Q: What chemical problem does this site pose for an antibody?

A: The target is a four helix bundle protein from a Bacteroidota bacterium, possibly just one domain of it. Its helical surface mixes exposed hydrophobic side chains with serines and charged residues, so a binder must cover greasy patches while accommodating their polar neighbours. None of these binders has been made or tested; every structure and outcome is a prediction.

Q: These are the starting sequences.

Target: MASIRNFKKEVNQLTNEVISDCFIYLDLHPGENRNEVGKIISDTVKIRNEIIEKLNHPKDKENSKLLKKHYKKLAEKLYKEVHLSFERLSEISGRKK

Antibody Fv: VH: DVQLQESGPSLVKPSQTLSLTCSVTGDSDSVFALSWIRKFPGNRLEYMGFVFEDIFPFYNPSLKSRISITRDTSKNQYYLDLNSVTTEDTATYYCANTRPYYWGQGTLVTVSA VL: DIVLTQSPATLSVTPGNSVSLSCRASQSVSSYIHWYQQKSHESPRLLIKYTSRLLSGIPSRFSGSGSGTDFTLSINSVETEDFGMYFCQQGSSLQSTFGGGTKLEIK

Predicted structure:
């Protein structure tokens, strides 16, 4: 459906923004917090793959009410996890001597 | 002080796979991702993609069905595989550290029958 | 794709004079523009990252400015070793792109 295709694009766009900001941090702060920022990147990739997999293989695909509820929950998960990822990076970036 | 060196064949036939190696020496810990870039005849640069660690590759969408970038951490080597090449893939191929700061010397690959 | 348009394509200058090279993006790239110099038969050399951050070892006659979609590389008092190609690159997205280049040549 057109809304599912648009949601997959949004999943990729938002997760790519997190990853891009992580790379910019690593570039501007060589050697600093590499493991922690790398963890944000790997977690974001995992979240993206899980959401895309569930969008491609929904449960109860013949029950339109359950399907709509499923997609709503995936959207809420996406926005929550992306927000938390930016907060994790913001906390790391805000550490000063 | 990172040194990057591309290696591989200089001549590849159409429909074959182009395979290149980038060897990293010196301060290899300063390289968190490795990029491949190519320069076509006529000075056009194309960013082909990168790999972060050995877990996250990103590919230029124009190449996505044909490209693979991988890493062997035990050898400090990175690999480019480009499938199903045509004469339009003739270019100088560079590896470079992330975003990129330092480029290898480049290797000219000609695709010709 | 984010398209970077560099102008002019060729810029002829007498050594000692100052020049400005333009890079314009098809959409905002914030401050994530990098500038490279490439001389004949050499690899590109990063001069400036993130619009205005001069790399160590690059002469201070090079500077960068701009934001959003409009960016400039300036060379104050061009020296003979400065002739060659100059490229801009955007790093605002994972799919990075390069400008078509400006050739700086002796007048």
């Amino acid at each position: 459906m057109a809304s599912i295709r648009n949601f997959k694009k949004e999943v990729n766009q938002l997760t790519n923004e997190v990853i891009s900001d992580c790379f910019i941090y690593l570039d501007l702060h060589p050697g600093e917090n590499r493991n922690e920022v790398g963890k944000i990147i790997s977690d974001t990739v995992k979240i993206r793959n899980e959401i895309i997999e569930k969008l491609n293989h929904p449960k109860d695909k013949e029950n339109s009410k359950l399907l709509k509820k499923h997609y709503k929950k995936l959207a809420e998960k996406l926005y929550k996890e992306v927000h938390l990822s930016f907060e994790r990076l913001s906390e790391i970036s805000g550490r000063k001597k | 002080d990172v040194q990057l060196q591309e290696s591989g064949p200089s001549l590849v036939k159409p429909s074959q796979t182009l395979s290149l190696t980038c060897s990293v020496t010196g301060d290899s810990d300063s390289v968190f991702a490795l990029s491949w870039i190519r320069k076509f005849p006529g000075n056009r640069l194309e960013y082909m993609g990168f790999v972060f660690e050995d877990i996250f590759p990103f590919y230029n969408p124009s190449l996505k069905s044909r490209i693979s970038i991988t890493r062997d951490t035990s050898k400090n080597q990175y690999y480019l595989d480009l499938n199903s090449v045509t004469t339009e893939d003739t270019a100088t191929y560079y590896c470079a550290n992330t975003r990129p700061y330092y480029w290898g010397q480049g290797t000219l690959v000609t695709v010709s029958a | 794709d984010i398209v970077l348009t560099q102008s002019p394509a060729t810029l002829s200058v007498t050594p000692g004079n100052s020049v400005s090279l333009s890079c314009r993006a098809s959409q905002s790239v914030s401050s994530y523009i990098h500038w490279y110099q490439q001389k004949s038969h050499e690899s590109p050399r990063l001069l400036i990252k993130y619009t205005s951050r001069l790399l160590s070892g690059i002469p201070s006659r090079f500077s960068g400015s701009g934001s959003g979609t409009d960016f400039t590389l300036s060379i104050n008092s061009v020296e003979t070793e400065d002739f060659g190609m100059y490229f801009c690159q955007q790093g605002s997205s994972l799919q990075s792109t390069f400008g078509g280049g400006t050739k700086l040549e002796i007048k």

How are the residues numbered?

A: Sequentially along each chain. Binder residues are marked heavy or light, and the rest belong to the target. Each mutant is made from, and compared with, the best design so far, the incumbent.

Q: For predicted binding, is heavy Ser30Thr + heavy Tyr101Glu an upgrade or a downgrade?

A: An upgrade, and it becomes the incumbent. Heavy Tyr101 in CDR-H3 packed against Asp27 and hydrogen-bonded to it, whereas the glutamate has no stable contact. Light Lys49 gains a hydrogen bond to the Asp27 backbone, and heavy Thr30 in CDR-H1 grazes Arg34. Neither substitution can be credited alone.

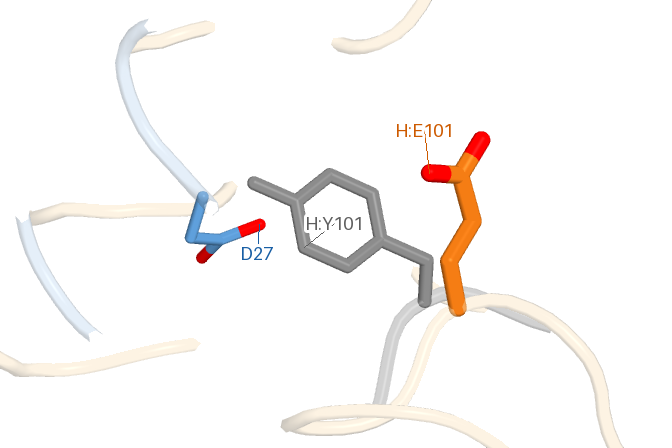
Heavy Tyr101Glu beside Asp27, with the old side chain gray, the new one orange and target residues blue. The close-ups each come from a single predicted structure, whose polar contacts are dashed; the discussion ignores those that don't recur across predictions.

Q: True or false: with heavy Ile55Lys + light Leu94Glu, the binder is predicted to bind less well than the incumbent.

A: True, far less well. Heavy Ile55 in CDR-H2 rested on Ser42, and light Leu94 in CDR-L3 covered Asn16, Ile19, Ser20 and Phe23. The mutant cannot be placed reliably on the target. Replacing hydrophobic contacts with charges probably carries a cost in shedding water.

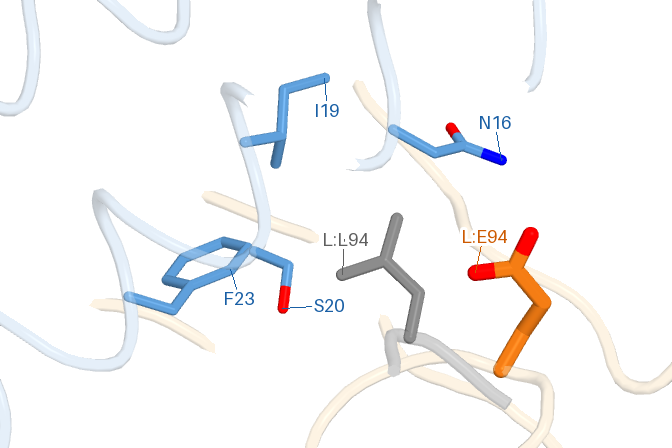
Light Leu94Glu laid onto the earlier pose, with Asn16, Ile19, Ser20 and Phe23.

Q: Is weaker binding predicted for light Tyr50Ser?

A: Yes, weaker binding is predicted. This CDR-L2 tyrosine lay across Ile24, Asp27 and Leu28 and hydrogen-bonded to Asp27. Serine keeps a hydroxyl but only brushes Leu28, suggesting that the ring supplies both surface and reach. A new contact between heavy Thr98 and Phe23 does not compensate.

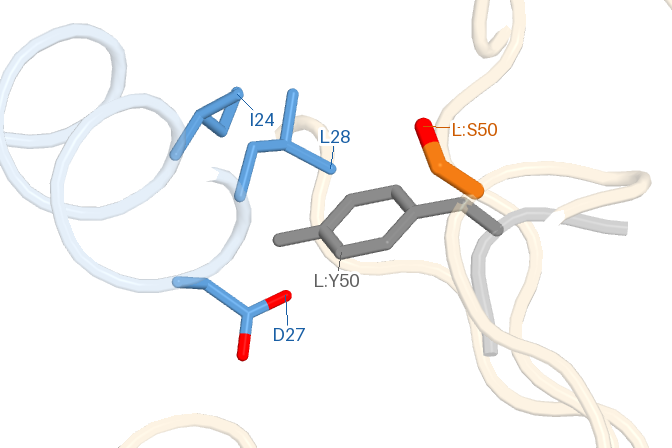
Light Tyr50Ser with Ile24, Asp27 and Leu28.

Q: Would heavy Phe56Tyr disrupt binding?

A: Yes, modelled binding is weaker. The CDR-H2 ring still sits against Ile19, Val45 and Arg48, and tyrosine adds hydrogen bonds to Asn16 and Arg48. Heavy Phe32 also gains Gly38. These contacts do not explain the loss, though partly burying a hydroxyl may cost more than its bonds repay.

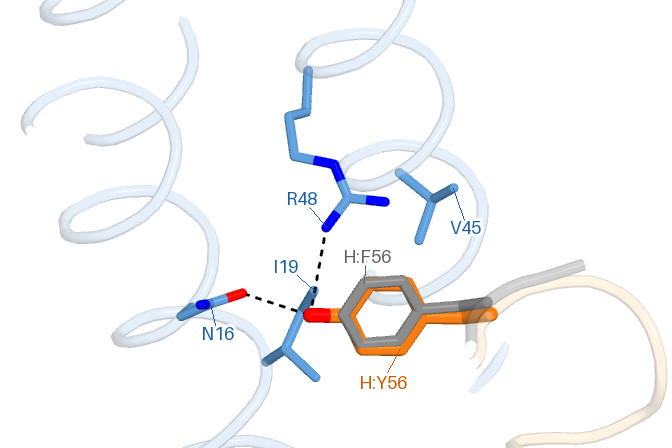
Heavy Phe56Tyr with Asn16, Ile19, Val45 and Arg48.

Q: Choose one label for the predicted effect of light Arg53Leu + light Leu94Asp: beneficial, detrimental or neutral.

A: Detrimental, strongly so. Light position 53 in CDR-L2 loses Leu28, while light Asp94 gives up leucine's hydrophobic patch for a salt bridge with Arg48. The binder shifts, and heavy Phe56 leaves Ile19, Val45 and Arg48. Heavy Phe52 gains Leu26 and Gly38, and heavy Glu53 pairs with Arg34, but these apparently cannot replace the lost packing.

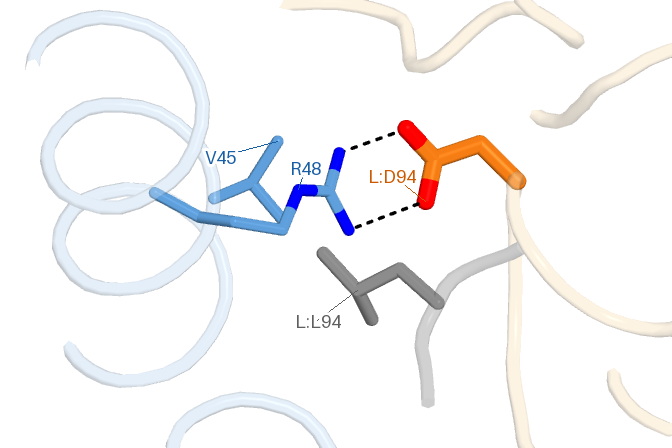
Light Leu94Asp with Val45 and Arg48, the old binder laid onto the new pose.

Q: Is heavy Thr30His expected to bind more tightly than the incumbent?

A: Yes, more tightly in the prediction, and it is carried forward. Threonine only grazed Arg34, and histidine has no lasting target contact. The backbone hydrogen bond from heavy Asp29 to Arg34 disappears, as does a salt bridge between light Lys49 and Asp27. The contacts leave this gain unexplained.

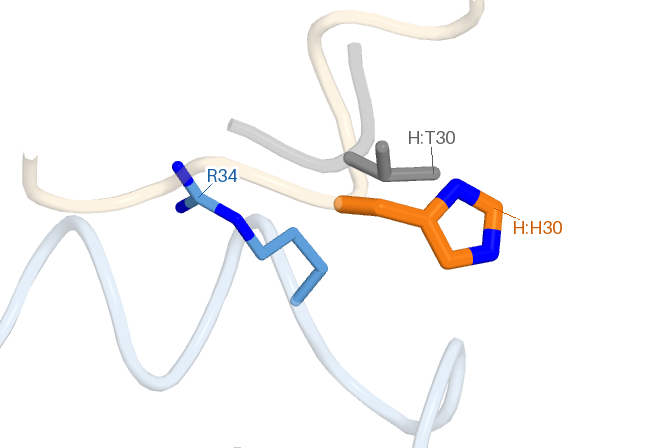
Heavy Thr30His with Arg34.

Q: Is heavy Phe56Val + light Tyr50Leu a predicted upgrade or downgrade?

A: A large downgrade. Valine only skims Arg48, losing Ile19 and Val45. Leucine keeps Leu28 but loses Ile24 and Asp27, and light Leu94 comes off Phe23. CDR-H1 picks up contacts with Arg34 and Phe23, yet smaller aliphatic groups seem poor replacements for this pair of rings.

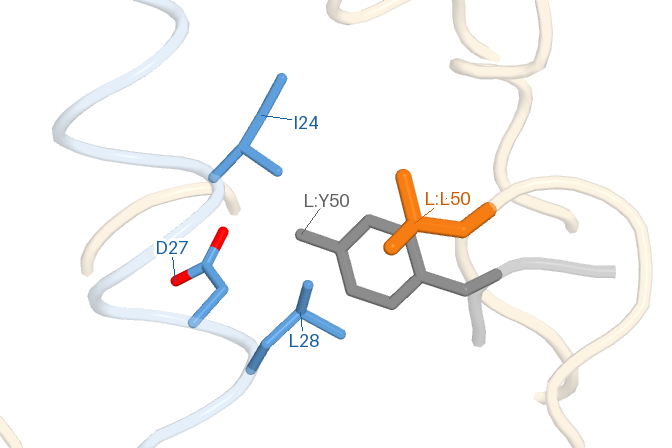
Light Tyr50Leu with Ile24, Asp27 and Leu28.

Q: True or false: heavy Phe56Leu + light Leu94Ile lowers predicted binding.

A: True, it falls. Heavy Leu56 retains Ile19 and Val45 but not Arg48. Light Ile94 retains Asn16 and Ile19 but not Ser20 or Phe23. Both remain hydrophobic, so size and branching probably matter too. Heavy Glu101 also comes near the like-charged Asp27.

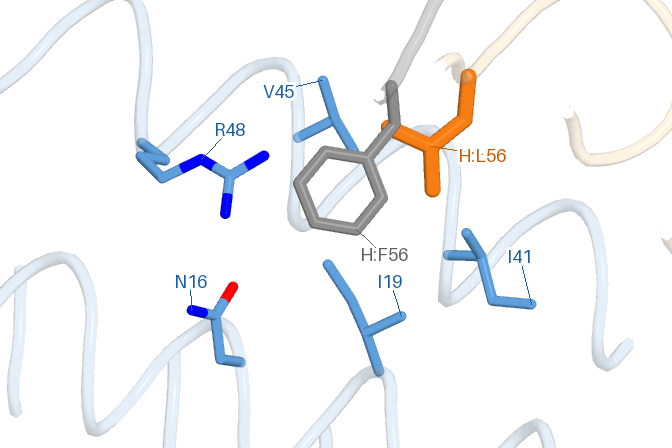
Heavy Phe56Leu with Asn16, Ile19, Ile41, Val45 and Arg48.

Q: Is light Tyr32Trp + light Arg53Phe expected to bind less well than the incumbent?

A: Yes, much weaker binding is expected. Light Tyr32 in CDR-L1 leaned on Ile24, and light Arg53 on Leu28. No trustworthy pose emerges for the mutant. The bulkier rings may not fit, but the responsible substitution cannot be identified.

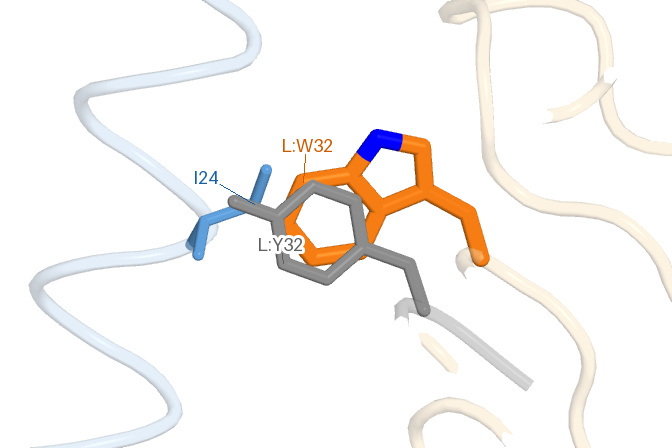
Light Tyr32Trp with Ile24.

Q: Would heavy Phe50Tyr + light Tyr50Asn disrupt binding?

A: Yes, severely in the prediction, and the binding geometry becomes uncertain. Heavy Phe50 in CDR-H2 met Phe23, a nonpolar partner for an added hydroxyl. Asparagine lacks the ring that spanned Ile24, Asp27 and Leu28. Its likely shortfall resembles that of serine at the same position.

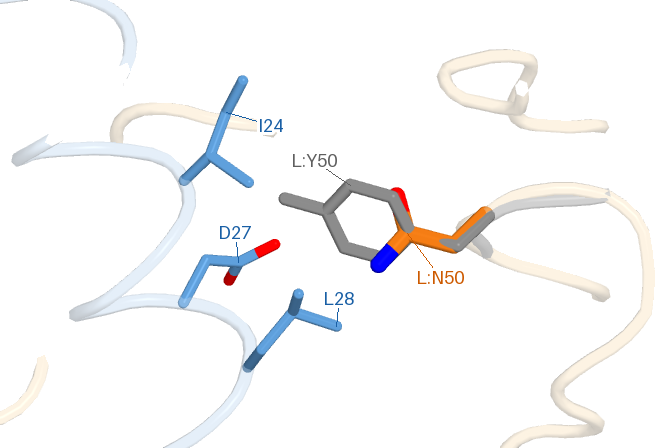
Light Tyr50Asn laid onto the earlier pose, with Ile24, Asp27 and Leu28.

Q: Is heavy Asp29Gly + light Gly91Phe predicted to be beneficial, detrimental or neutral?

A: Strongly detrimental. Both positions go from glancing to firmer contacts: heavy Gly29 makes a backbone hydrogen bond to Arg34, and light Phe91 in CDR-L3 presses on Ile24. However, light Tyr50 loses Ile24 and Asp27, including its hydrogen bond. The new ring may crowd out a more useful one.

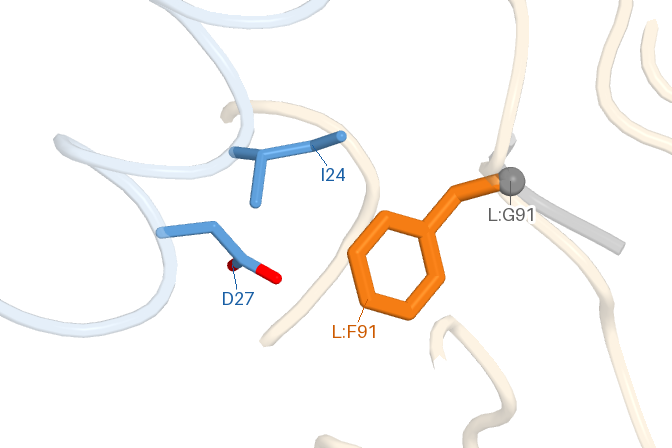
Light Gly91Phe with Ile24 and Asp27.

Q: Does heavy Ile55Ala + light Ser93Asp bind more tightly in the prediction?

A: No, less tightly. Alanine falls short of Ser42, where isoleucine packed, and light Asp93 merely brushes Ser20, as serine did. The lost packing is a plausible cause, though the added charge could contribute.

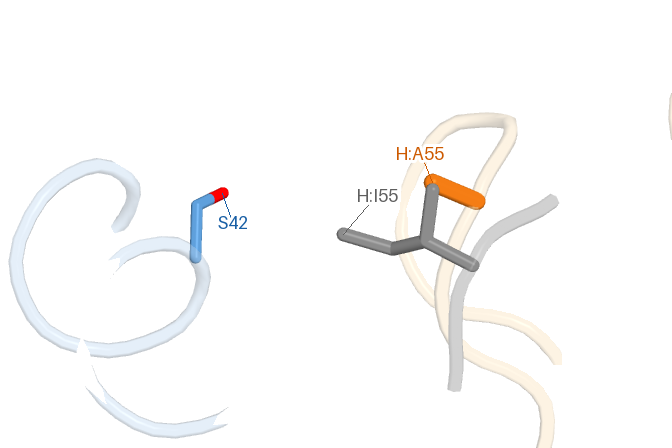
Heavy Ile55Ala with Ser42.

Q: For computed binding, is heavy Thr98Asn an upgrade or a downgrade?

A: Neither; it is a sideways move, and the incumbent stays. This CDR-H3 threonine hardly reached Phe23, so asparagine gives up little by making no contact. Arg34 gains a hydrogen bond with the heavy Asp29 backbone and a salt bridge with heavy Glu53, while heavy Glu101 approaches Asp27. These effects may cancel.

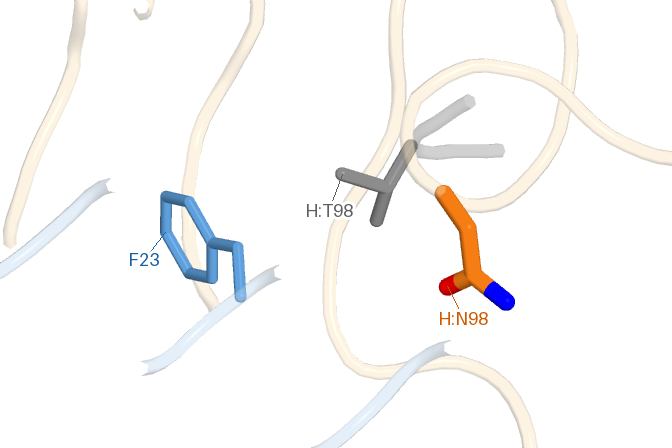
Heavy Thr98Asn with Phe23.

Q: True or false: heavy Phe58Tyr + light Gly91Phe is expected to weaken binding.

A: True, and by a wide margin. The original residues were in marginal contact with Asn16 and Ile24, respectively, and the mutant has no dependable pose. Both mutants carrying light Phe91 fare badly, which suggests little room there, although neither isolates it.

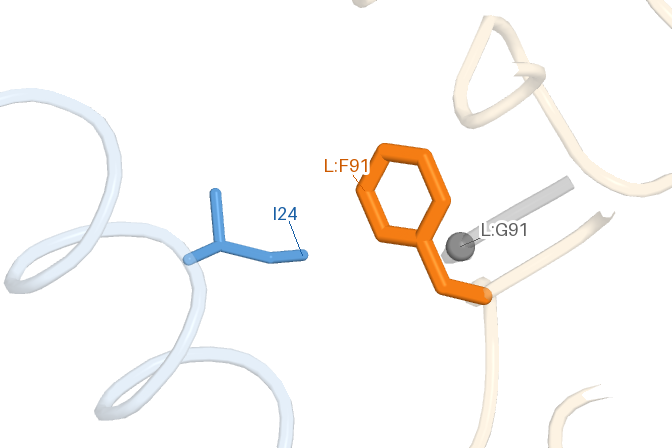
Light Gly91Phe with Ile24.

Q: Is weaker binding predicted with heavy Ile55Val + heavy Phe58Leu?

A: Yes, a decline is predicted. Valine loses Ser42 and only grazes Val45, while leucine drops the faint contact with Asn16. A new salt bridge from heavy Asp29 to Arg34 does not rescue it. As with alanine, shortening heavy position 55 may leave a gap.

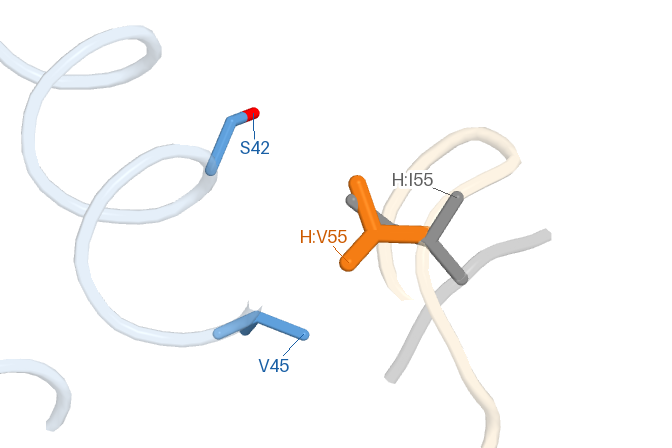
Heavy Ile55Val with Ser42 and Val45.

Q: Would light Leu94Arg disrupt binding?

A: Yes, predicted binding drops sharply, and no convincing pose remains. This time the position changes alone. Leucine fitted among Asn16, Ile19, Ser20 and Phe23, where a long, charged side chain is probably hard to bury. Together with the acidic mutants, this suggests that neither charge suits the spot.

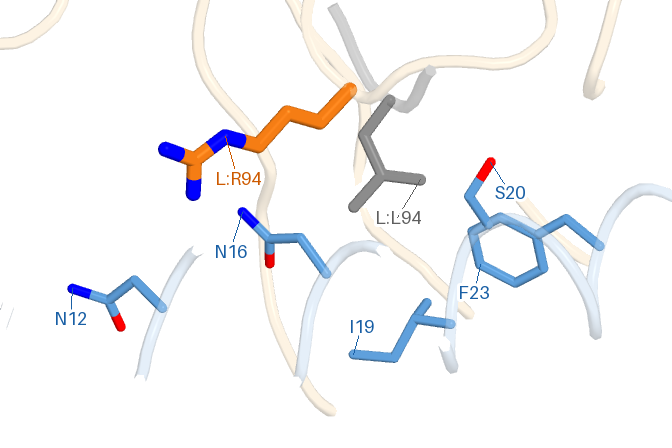
Light Leu94Arg laid onto the earlier pose, with Asn12, Asn16, Ile19, Ser20 and Phe23.

Q: Which label fits the prediction for heavy Phe52Leu + light Tyr50Asp: beneficial, detrimental or neutral?

A: Detrimental, by a large margin, with the pose unresolved. Heavy Phe52 in CDR-H2 bridged Phe23 and Ile41, and leucine offers less surface. Aspartate removes the light Tyr50 ring and would put negative charge near Asp27. Either could be costly.

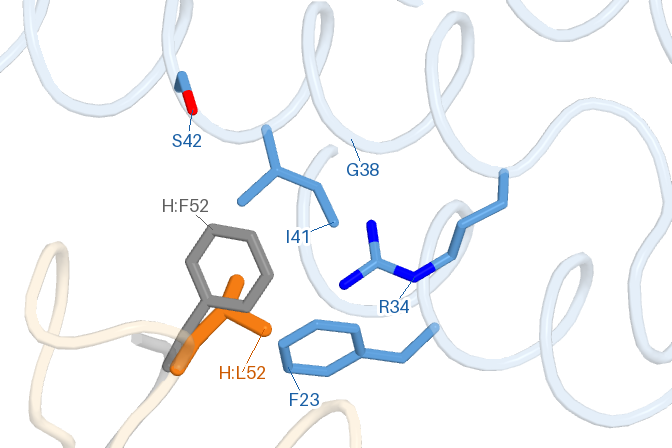
Heavy Phe52Leu laid onto the earlier pose, with Phe23, Arg34, Gly38, Ile41 and Ser42.

Q: Is heavy Phe52Tyr + light Ser96Thr modelled to bind more tightly than the incumbent?

A: Yes, more tightly, and it takes over. Tyrosine preserves the aromatic packing on Phe23 and Ile41, while light position 96 in CDR-L3 has no stable target contact before or after. The only addition is heavy Glu101 nearing Asp27, which should be repulsive, so the contacts do not account for the improvement.

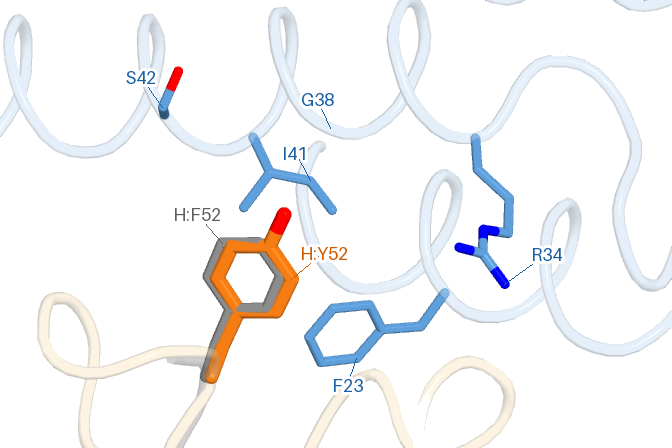
Heavy Phe52Tyr with Phe23, Arg34, Gly38, Ile41 and Ser42.

Q: Which design is best overall?

A: That last mutant, which differs from the start by heavy Ser30His + heavy Phe52Tyr + heavy Tyr101Glu + light Ser96Thr. Its predicted binding is far better than the starting design's, with moderate confidence in the interface.

Its sequence is: VH: DVQLQESGPSLVKPSQTLSLTCSVTGDSDHVFALSWIRKFPGNRLEYMGFVYEDIFPFYNPSLKSRISITRDTSKNQYYLDLNSVTTEDTATYYCANTRPEYWGQGTLVTVSA VL: DIVLTQSPATLSVTPGNSVSLSCRASQSVSSYIHWYQQKSHESPRLLIKYTSRLLSGIPSRFSGSGSGTDFTLSINSVETEDFGMYFCQQGSSLQTTFGGGTKLEIK

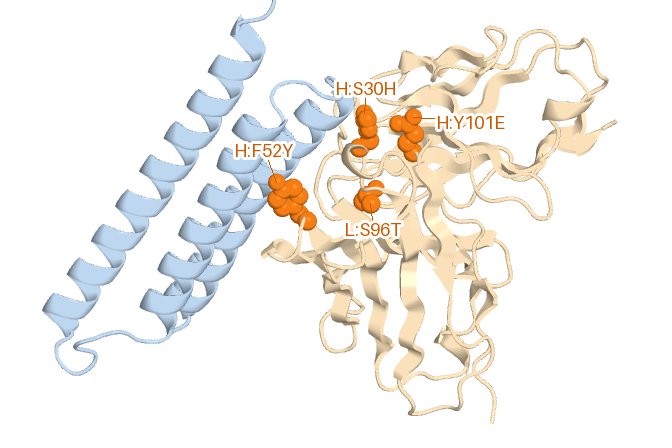
The final complex, with the target pale blue, the binder pale orange and side chains that differ from the start as orange spheres.

Q: What does this target want from a binder?

A: The predictions favor closely fitted hydrophobic coverage. Phe23 is surrounded by aromatic rings at heavy 32, 50 and 52, along with leucine at light 94. Phenylalanine is preferred at heavy 56, against Ile19, Val45 and Arg48, and isoleucine at heavy 55, against Ser42. Tyrosine at light 50 spans Ile24 and Leu28 while hydrogen-bonding to Asp27, with light Tyr32 and light Arg53 also covering that patch. Light Lys49 and heavy Arg99 supply salt bridges to Asp27 in the final model.

The predictions disfavor charge at light 94 and smaller residues at light 50. Paired substitutions also argue, less directly, against bulk at light 91 and against shrinking heavy 55 or 56. Added hydrogen bonds or salt bridges are no guarantee of improvement: the favored substitutions lie at the margins of the interface or preserve an existing ring, leaving the central packing intact.